Interviewer: A binder at this site has to cover hydrophobic side chains while satisfying the charges and backbone groups beside them. The target is 8-oxo-dGTP diphosphatase from Pseudomonadota.

Its sequence is: MPIINACLGIIYNKLENSVLLACRPEGKPFAGYWEFPGGKLERDESAFAALIRELNEELDIIVAIPNLSYLDQIEYQYPHALVTLDIILVTAWQNEPQPLEGQKLFWYQLDKDIELEPLLPTTAKIFELLANYL

The starting minibinder, of 91 residues, is: DKYAELAKKQLDKVIERLKENKKKIIKSIKKIKGIAFLKNVGGIIIIATITKPEKKGKIFYVTVIVTVKGKKFTYEVELNEKMELIKEKEQ

Predicted starting complex, target first:
Amino acid sequence: MPIINACLGIIYNKLENSVLLACRPEGKPFAGYWEFPGGKLERDESAFAALIRELNEELDIIVAIPNLSYLDQIEYQYPHALVTLDIILVTAWQNEPQPLEGQKLFWYQLDKDIELEPLLPTTAKIFELLANYL
Amino acid sequence: DKYAELAKKQLDKVIERLKENKKKIIKSIKKIKGIAFLKNVGGIIIIATITKPEKKGKIFYVTVIVTVKGKKFTYEVELNEKMELIKEKEQ
Repeated sequence: MPIINACLGIIYNKLENSVLLACRPEGKPFAGYWEFPGGKLERDESAFAALIRELNEELDIIVAIPNLSYLDQIEYQYPHALVTLDIILVTAWQNEPQPLEGQKLFWYQLDKDIELEPLLPTTAKIFELLANYL
Repeated sequence: DKYAELAKKQLDKVIERLKENKKKIIKSIKKIKGIAFLKNVGGIIIIATITKPEKKGKIFYVTVIVTVKGKKFTYEVELNEKMELIKEKEQ
């Protein structure tokens, strides 16, 4: 059973009390599902380094290490792989996020009556986790 | 109980979504063992996850876990071939 190590960024805008979500584009696995941005760790890459690289590639944002806070690690068993997810809070960045990979972006405001579906189960777990940190 | 009422309303919505989008939802459950739905009501985040599918004859069984502000409500749901609710049971 392969193990996949990945990271996800909770990009938090404190002034708006919102988190950035991305909707997977058509042609990708799980197209139309909402998730937190991130990606797989490369060989010998730390979770922080991986997240910084992935956020630049996917969103055109620049994040410095002091603006990252490690929150937790979760696991999710897919039929063909065990995925570990490093969950990292991002509190500051340069540039405005842009959907460089064809995804849709949405700032989910945590105190507004907003429905969002469908989510990956891992996205749901992270929202449950958020109640402890924000 | 306000949280139980919110959970039940979210369950009812999820069952409606199952009826409307059964092929996509069943495919997602087979591929990633679940699918989730998020709702925010007055700052209360409500999450419903459909998981553990099982078909036994012509009856489709799923578990729906609804989380309301950290509290979990678990429902065992039975649906017919048209994805109409036969039975629901809260654990």

How are mutations judged?

Designer: Every structure and effect here is computed, not measured, and rests on how a predicted interface is rated. Each design is compared with the baseline, the best so far.

Interviewer: Take L38I, N40L and Y75F. What do the original residues touch?

Designer: Binder Leu38 nestles among target Tyr108, Leu116, Leu119 and Phe127. Binder Asn40 hydrogen-bonds to the target backbone at Leu110, Lys112 and Ile114, while binder Tyr75 has no lasting contact. Predicted affinity decreases. The binder cannot be placed reliably, but leucine's inability to form side-chain hydrogen bonds may contribute.

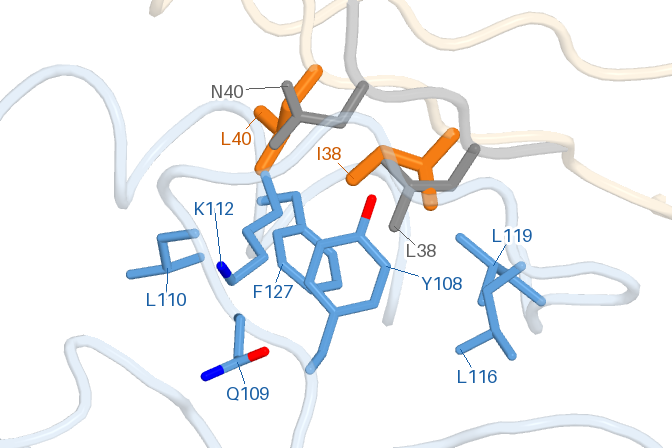
L38I and N40L near target Tyr108, Leu110, Leu116 and Phe127, with old side chains gray, new ones orange and target residues blue. Dashes in these pictures mark polar contacts in a single prediction; a bond that most other predictions lack is treated as absent in the text.

Interviewer: What about R17A with G43L?

Designer: Arg17, on the binder's helix, forms a salt bridge with target Glu117, and binder Gly43, in a loop, grazes target Asp113. The pair lowers predicted affinity and leaves the binding geometry uncertain. Either losing the charge or restricting a flexible loop could be responsible.

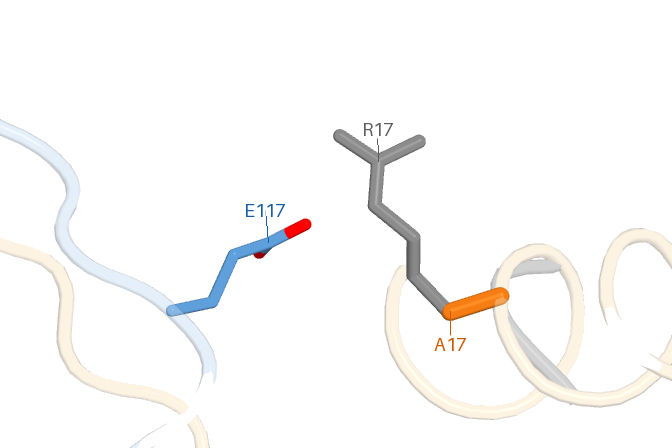
R17A beside target Glu117, with the variant overlaid on the baseline pose.

Interviewer: And K39R with I47V?

Designer: Lys39, on the binder's first strand, pairs with target Glu115. Ile47, on its second, rests against Ala124, Phe127 and Glu128 of a target helix. Predicted affinity is about the same, so the baseline stays. Arginine keeps the salt bridge, valine loses Phe127, and binder Arg17 gains a bridge to Glu115. The gain and loss may offset each other.

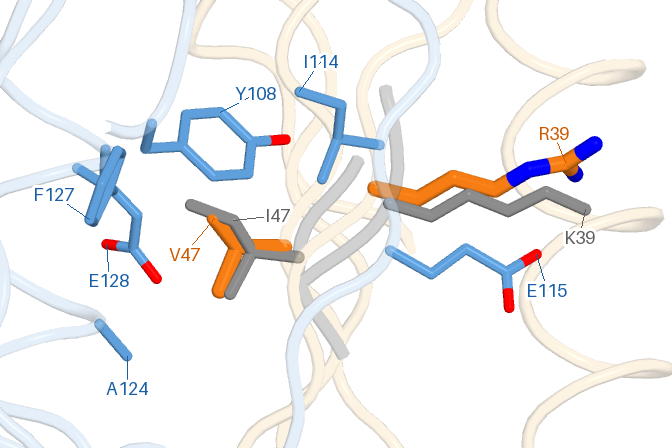
K39R and I47V with target Glu115, Ala124, Phe127 and Glu128.

Interviewer: How do I32V, A36K and N40M fare?

Designer: Binder Ile32 reaches from a loop to target Phe30, Tyr78 and Pro121. Binder Ala36 touches target Leu119 and pairs with its backbone, and Asn40 makes the hydrogen bonds already described. Here predicted affinity falls. No dependable arrangement emerges, though lysine might crowd the paired backbones, and methionine lacks asparagine's amide.

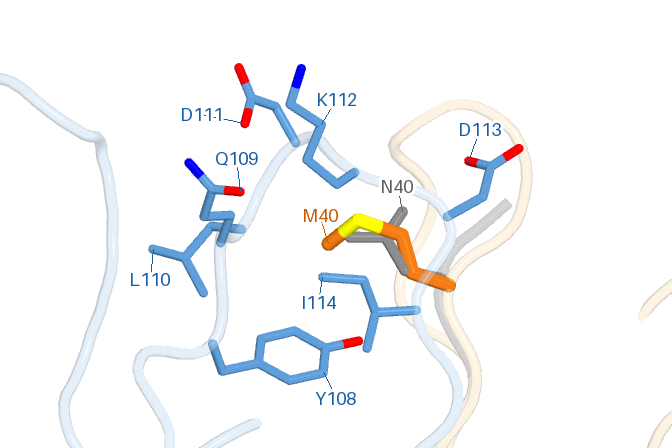
N40M overlaid on the baseline pose, near target Leu110, Lys112 and Ile114.

Interviewer: What happens with R17K, F37R and N40F?

Designer: Binder Arg17 and Phe37 both lie against target Glu117, and binder Asn40 meets the target loop around Lys112. The result is a decrease in predicted affinity. The new contacts are uncertain; a phenyl ring may suit that loop's polar backbone poorly, but its effect is not isolated.

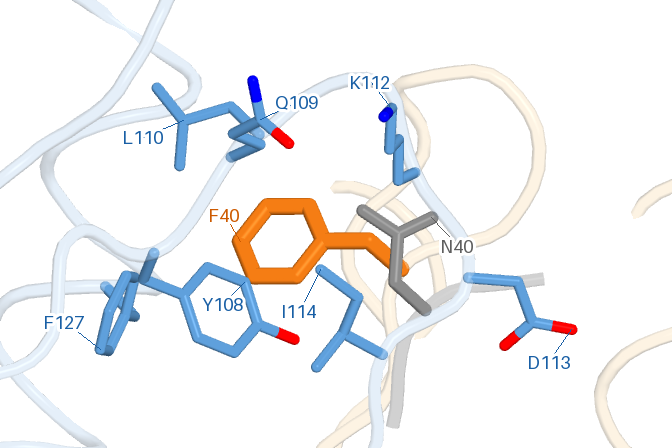
N40F among target Tyr108, Leu110, Lys112 and Ile114.

Interviewer: And S28L with N40R?

Designer: Binder Ser28, in a loop, hydrogen-bonds to target Tyr33, while Asn40 holds the target's loop backbone. Predicted affinity drops, and the placement is unreliable. Arginine can donate hydrogen bonds but may be too long here, and losing the serine hydroxyl could also matter.

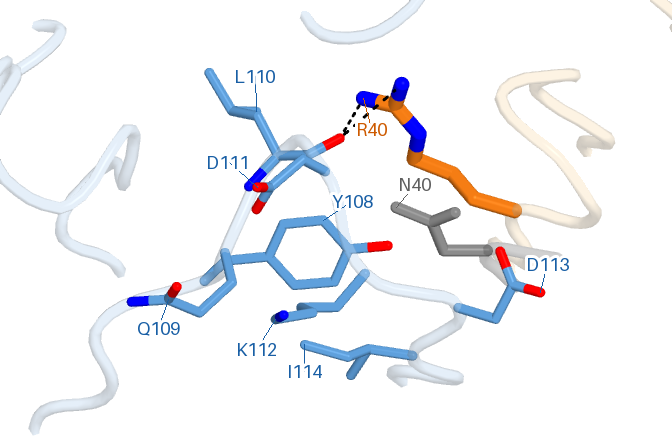
N40R beside target Leu110, Asp111, Lys112 and Asp113.

Interviewer: What do A36G and E90L do?

Designer: Binder Ala36 lies against target Leu119, backbone bonded to backbone. Glu90, on the binder's sixth strand, has no persistent target contact. Predicted affinity increases greatly, and both mutations enter the baseline. Gly36 keeps the hydrogen bond while giving up the packing, and Leu90 stays off the interface. Removing a methyl group may let the strand settle more comfortably, but the contacts do not explain so large a gain or assign it to either mutation.

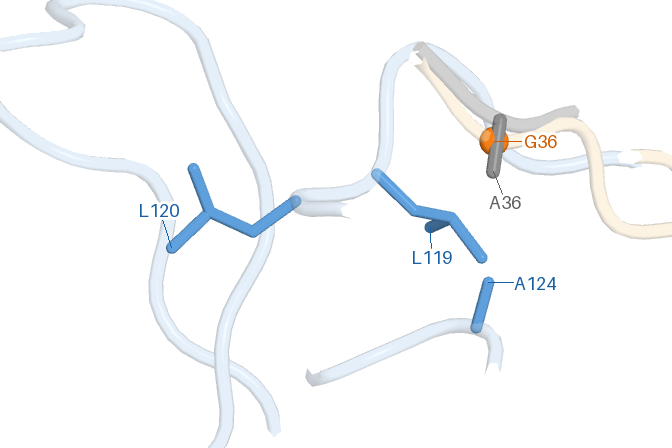
A36G near target Leu119, Leu120 and Ala124.

Interviewer: How about L38Y and N40W?

Designer: Binder Leu38 occupies the hydrophobic patch around target Phe127, with Asn40 bonded to the adjoining target loop. There is a large decrease in predicted affinity, with no trustworthy model of the complex. Two bulky rings may simply exceed the available space.

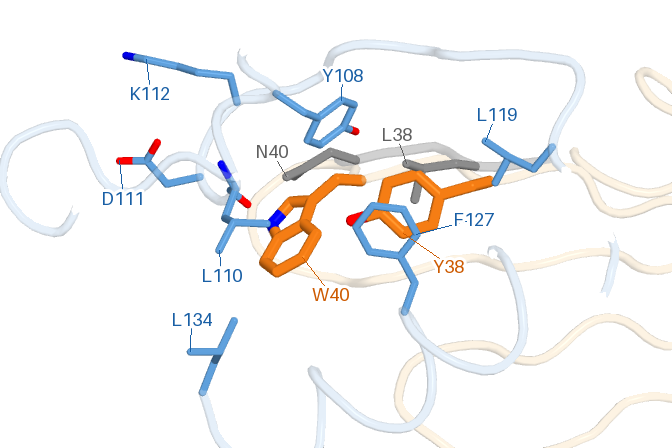
L38Y and N40W with target Tyr108, Leu110, Lys112, Leu119 and Phe127.

Interviewer: What comes of F37Y with G42N?

Designer: Binder Phe37 leans on target Glu117, and binder Gly42, in a loop, hydrogen-bonds through its backbone to target Asp113. Predicted affinity decreases. Both interactions survive, so the contacts offer no explanation, though the loop may prefer glycine's flexibility.

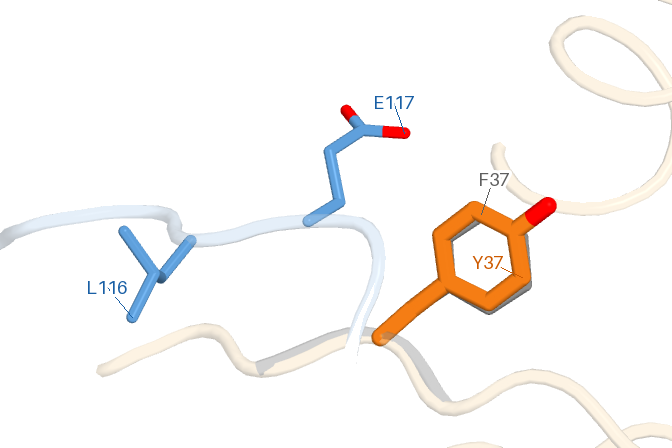
F37Y beside target Leu116 and Glu117.

Interviewer: Suppose S28L comes with L38Y.

Designer: That replaces the binder serine that starts out beside target Tyr33 and the leucine in the hydrophobic patch. Predicted affinity falls steeply, even with Asn40 intact. The binder's position is unresolved. Tyrosine may be too large or polar for the patch, although S28L also appears in an earlier decrease.

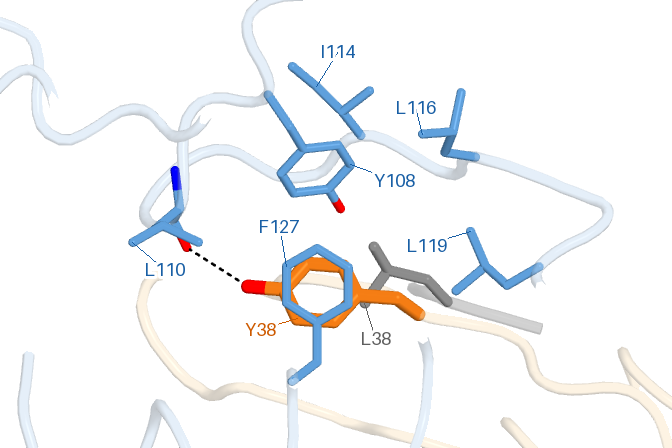
L38Y among target Tyr108, Leu116, Leu119 and Phe127.

Interviewer: And K39V with V41I?

Designer: In this baseline, binder Lys39 rests against target Glu115, and Val41, on the same strand, brushes target Asp113. Together the mutations reduce predicted affinity. The contacts are unchanged and leave the cause open; perhaps this acidic stretch prefers a polar neighbor, or isoleucine fits less well.

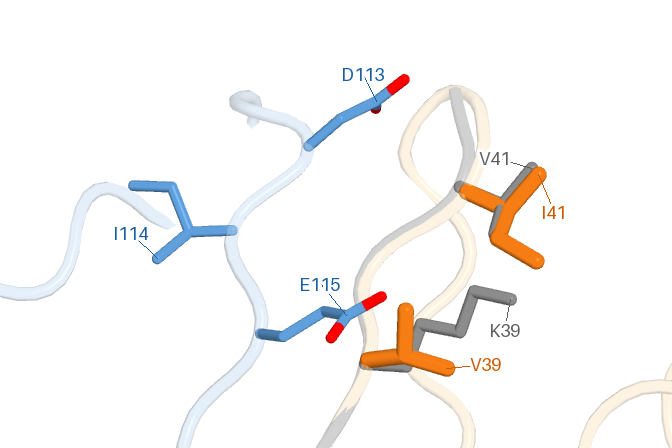
K39V and V41I along target Asp113, Ile114 and Glu115.

Interviewer: How do I32L and N40I compare?

Designer: Binder Ile32 sits among target Phe30, Tyr33, Tyr78 and Pro121, and binder Asn40 bonds to the backbone of target Leu110, Lys112 and Ile114. Predicted affinity decreases sharply. Leu32 keeps its neighbors and adds target Leu120. Ile40 touches target Tyr108, Leu110 and Lys112, but the hydrogen bonds disappear. That loss is the likelier cause, since covering polar backbone without bonding to it is costly.

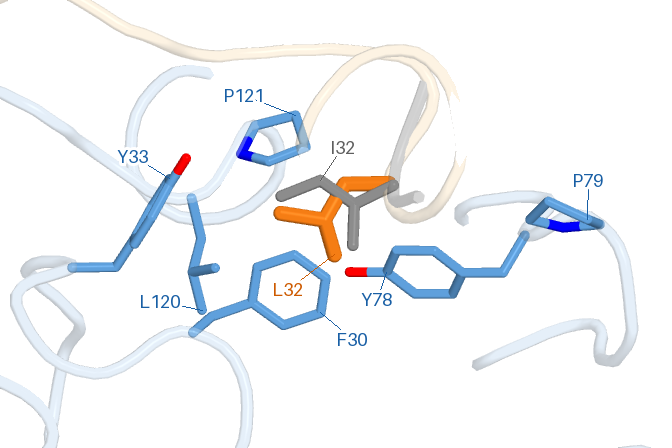
I32L among target Phe30, Tyr33, Tyr78, Leu120 and Pro121.

Interviewer: What about K31L and K89V?

Designer: Lys31, in a binder loop, lies on target Phe30, while Lys89, on the binder's sixth strand, has no regular target partner. Predicted affinity rises, and both mutations join the baseline. Leu31 still meets Phe30, and Val89 gains no partner. Elsewhere, binder Lys33 now touches target Tyr76, and binder Lys72 comes near the like charge of target Lys125. Leucine may suit the aromatic ring, and valine generally suits strands, but their contributions cannot be separated.

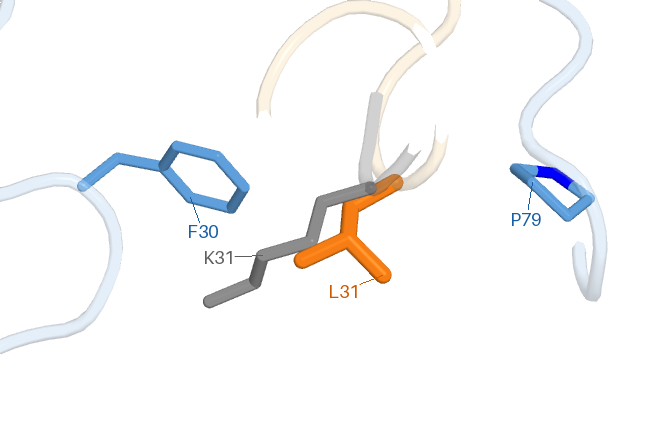
K31L near target Phe30 and Pro79.

Interviewer: Take K39N, V41N and K72Q.

Designer: Binder Lys39 contacts target Glu115, and binder Val41 skims target Asp113. Lys72, on the binder's fifth strand, forms a salt bridge with target Glu128 close to target Lys125. Predicted affinity hardly moves, and the baseline stands. Both asparagines keep the old contacts, while Gln72 only just reaches Glu128. Binder Lys33 leaves target Tyr76 and Pro79, and binder Asn40 loses its backbone bond to target Ile114. Relief of the charge repulsion may balance these losses.

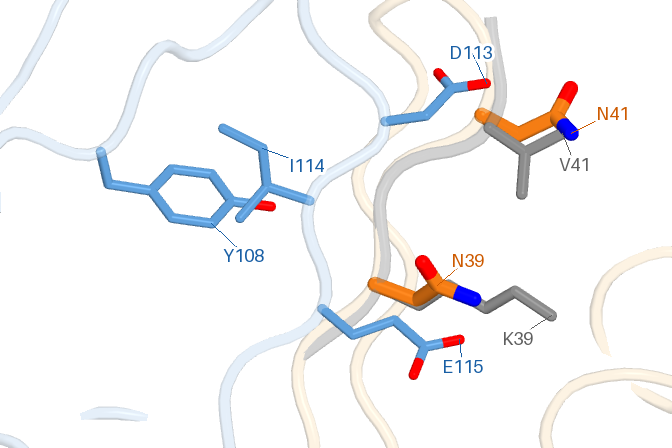
K39N and V41N with target Asp113, Ile114 and Glu115.

Interviewer: What happens with I35M, I45L and I65V?

Designer: All are on binder strands. Ile35 meets target Tyr33 and Pro118, Ile45 grazes target Leu110, and Ile65 has no lasting target contact. An increase in predicted affinity makes this design the baseline. Met35 keeps its partners, Val65 remains off the interface, and Leu45 reaches target Ala131 and Leu134. Binder Lys39 regains its salt bridge with target Glu115. However, binder Ser28 loses its hydrogen bond to Tyr33, and binder Leu31 and Ile32 leave target Phe30. The new hydrophobic packing and salt bridge plausibly outweigh those loop contacts.

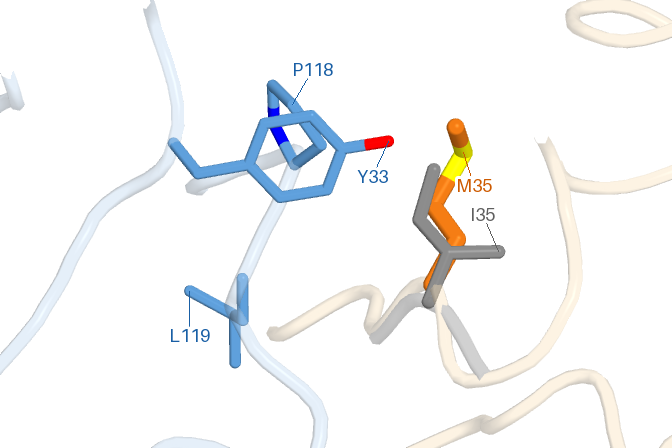
I35M beside target Tyr33, Pro118 and Leu119.

Interviewer: And R17K with V41I?

Designer: Binder Arg17 pairs with target Glu117, and binder Val41 lightly touches target Asp113. Predicted affinity goes down. Both replacements keep those contacts, and the binder loop returns to target Phe30 and Tyr33, but binder Leu38 loses its packing against target Leu116. That central contact may be worth more than the loop's. V41I now appears in two decreases, though never alone.

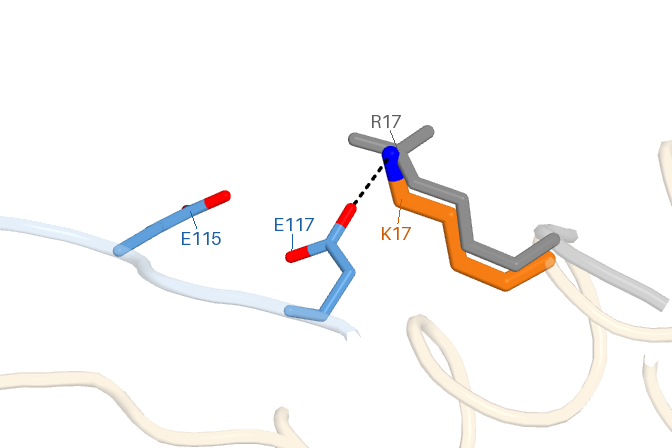
R17K near target Glu115 and Glu117.

Interviewer: Which design is best overall?

Designer: The one carrying K31L, I35M, A36G, I45L, I65V, K89V and E90L. Its predicted affinity is far above that of the start, and its interface is modelled with confidence.

Its sequence is: DKYAELAKKQLDKVIERLKENKKKIIKSIKLIKGMGFLKNVGGILIIATITKPEKKGKIFYVTVVVTVKGKKFTYEVELNEKMELIKEVLQ

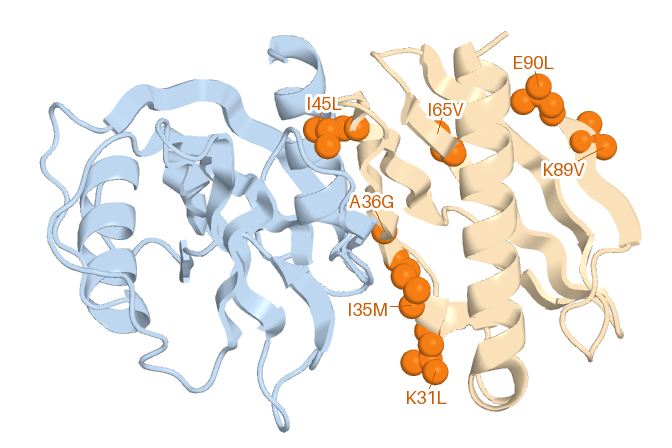
The final complex, with the target pale blue, the binder pale orange and side chains that differ from the start as orange spheres.

Interviewer: So what does this target want from a binder?

Designer: The predictions favor a strand whose backbone bonds to target Leu119, Leu116 and Ile114, through binder positions 36, 38 and 40. They favor glycine at 36, leucine at 38 for the hydrophobic patch, and asparagine at 40 for the target's loop backbone. Alongside, aliphatic binder Leu45 and Ile47 cover the target from Ala124 to Leu134, while binder Met35 covers target Tyr33 and Pro118. Binder Lys13, Lys39, Arg17 and Lys72 supply positive charge for target Glu115, Glu117 and Glu128, although 39 and 72 tolerate neutral polar residues in one design.

The predictions also favor keeping binder Phe37 and the loop glycines at 42 and 43. Because mutations always come in groups, each preference is an inference. The most consistent things to avoid are tyrosine at 38 and a hydrophobic or long side chain at 40.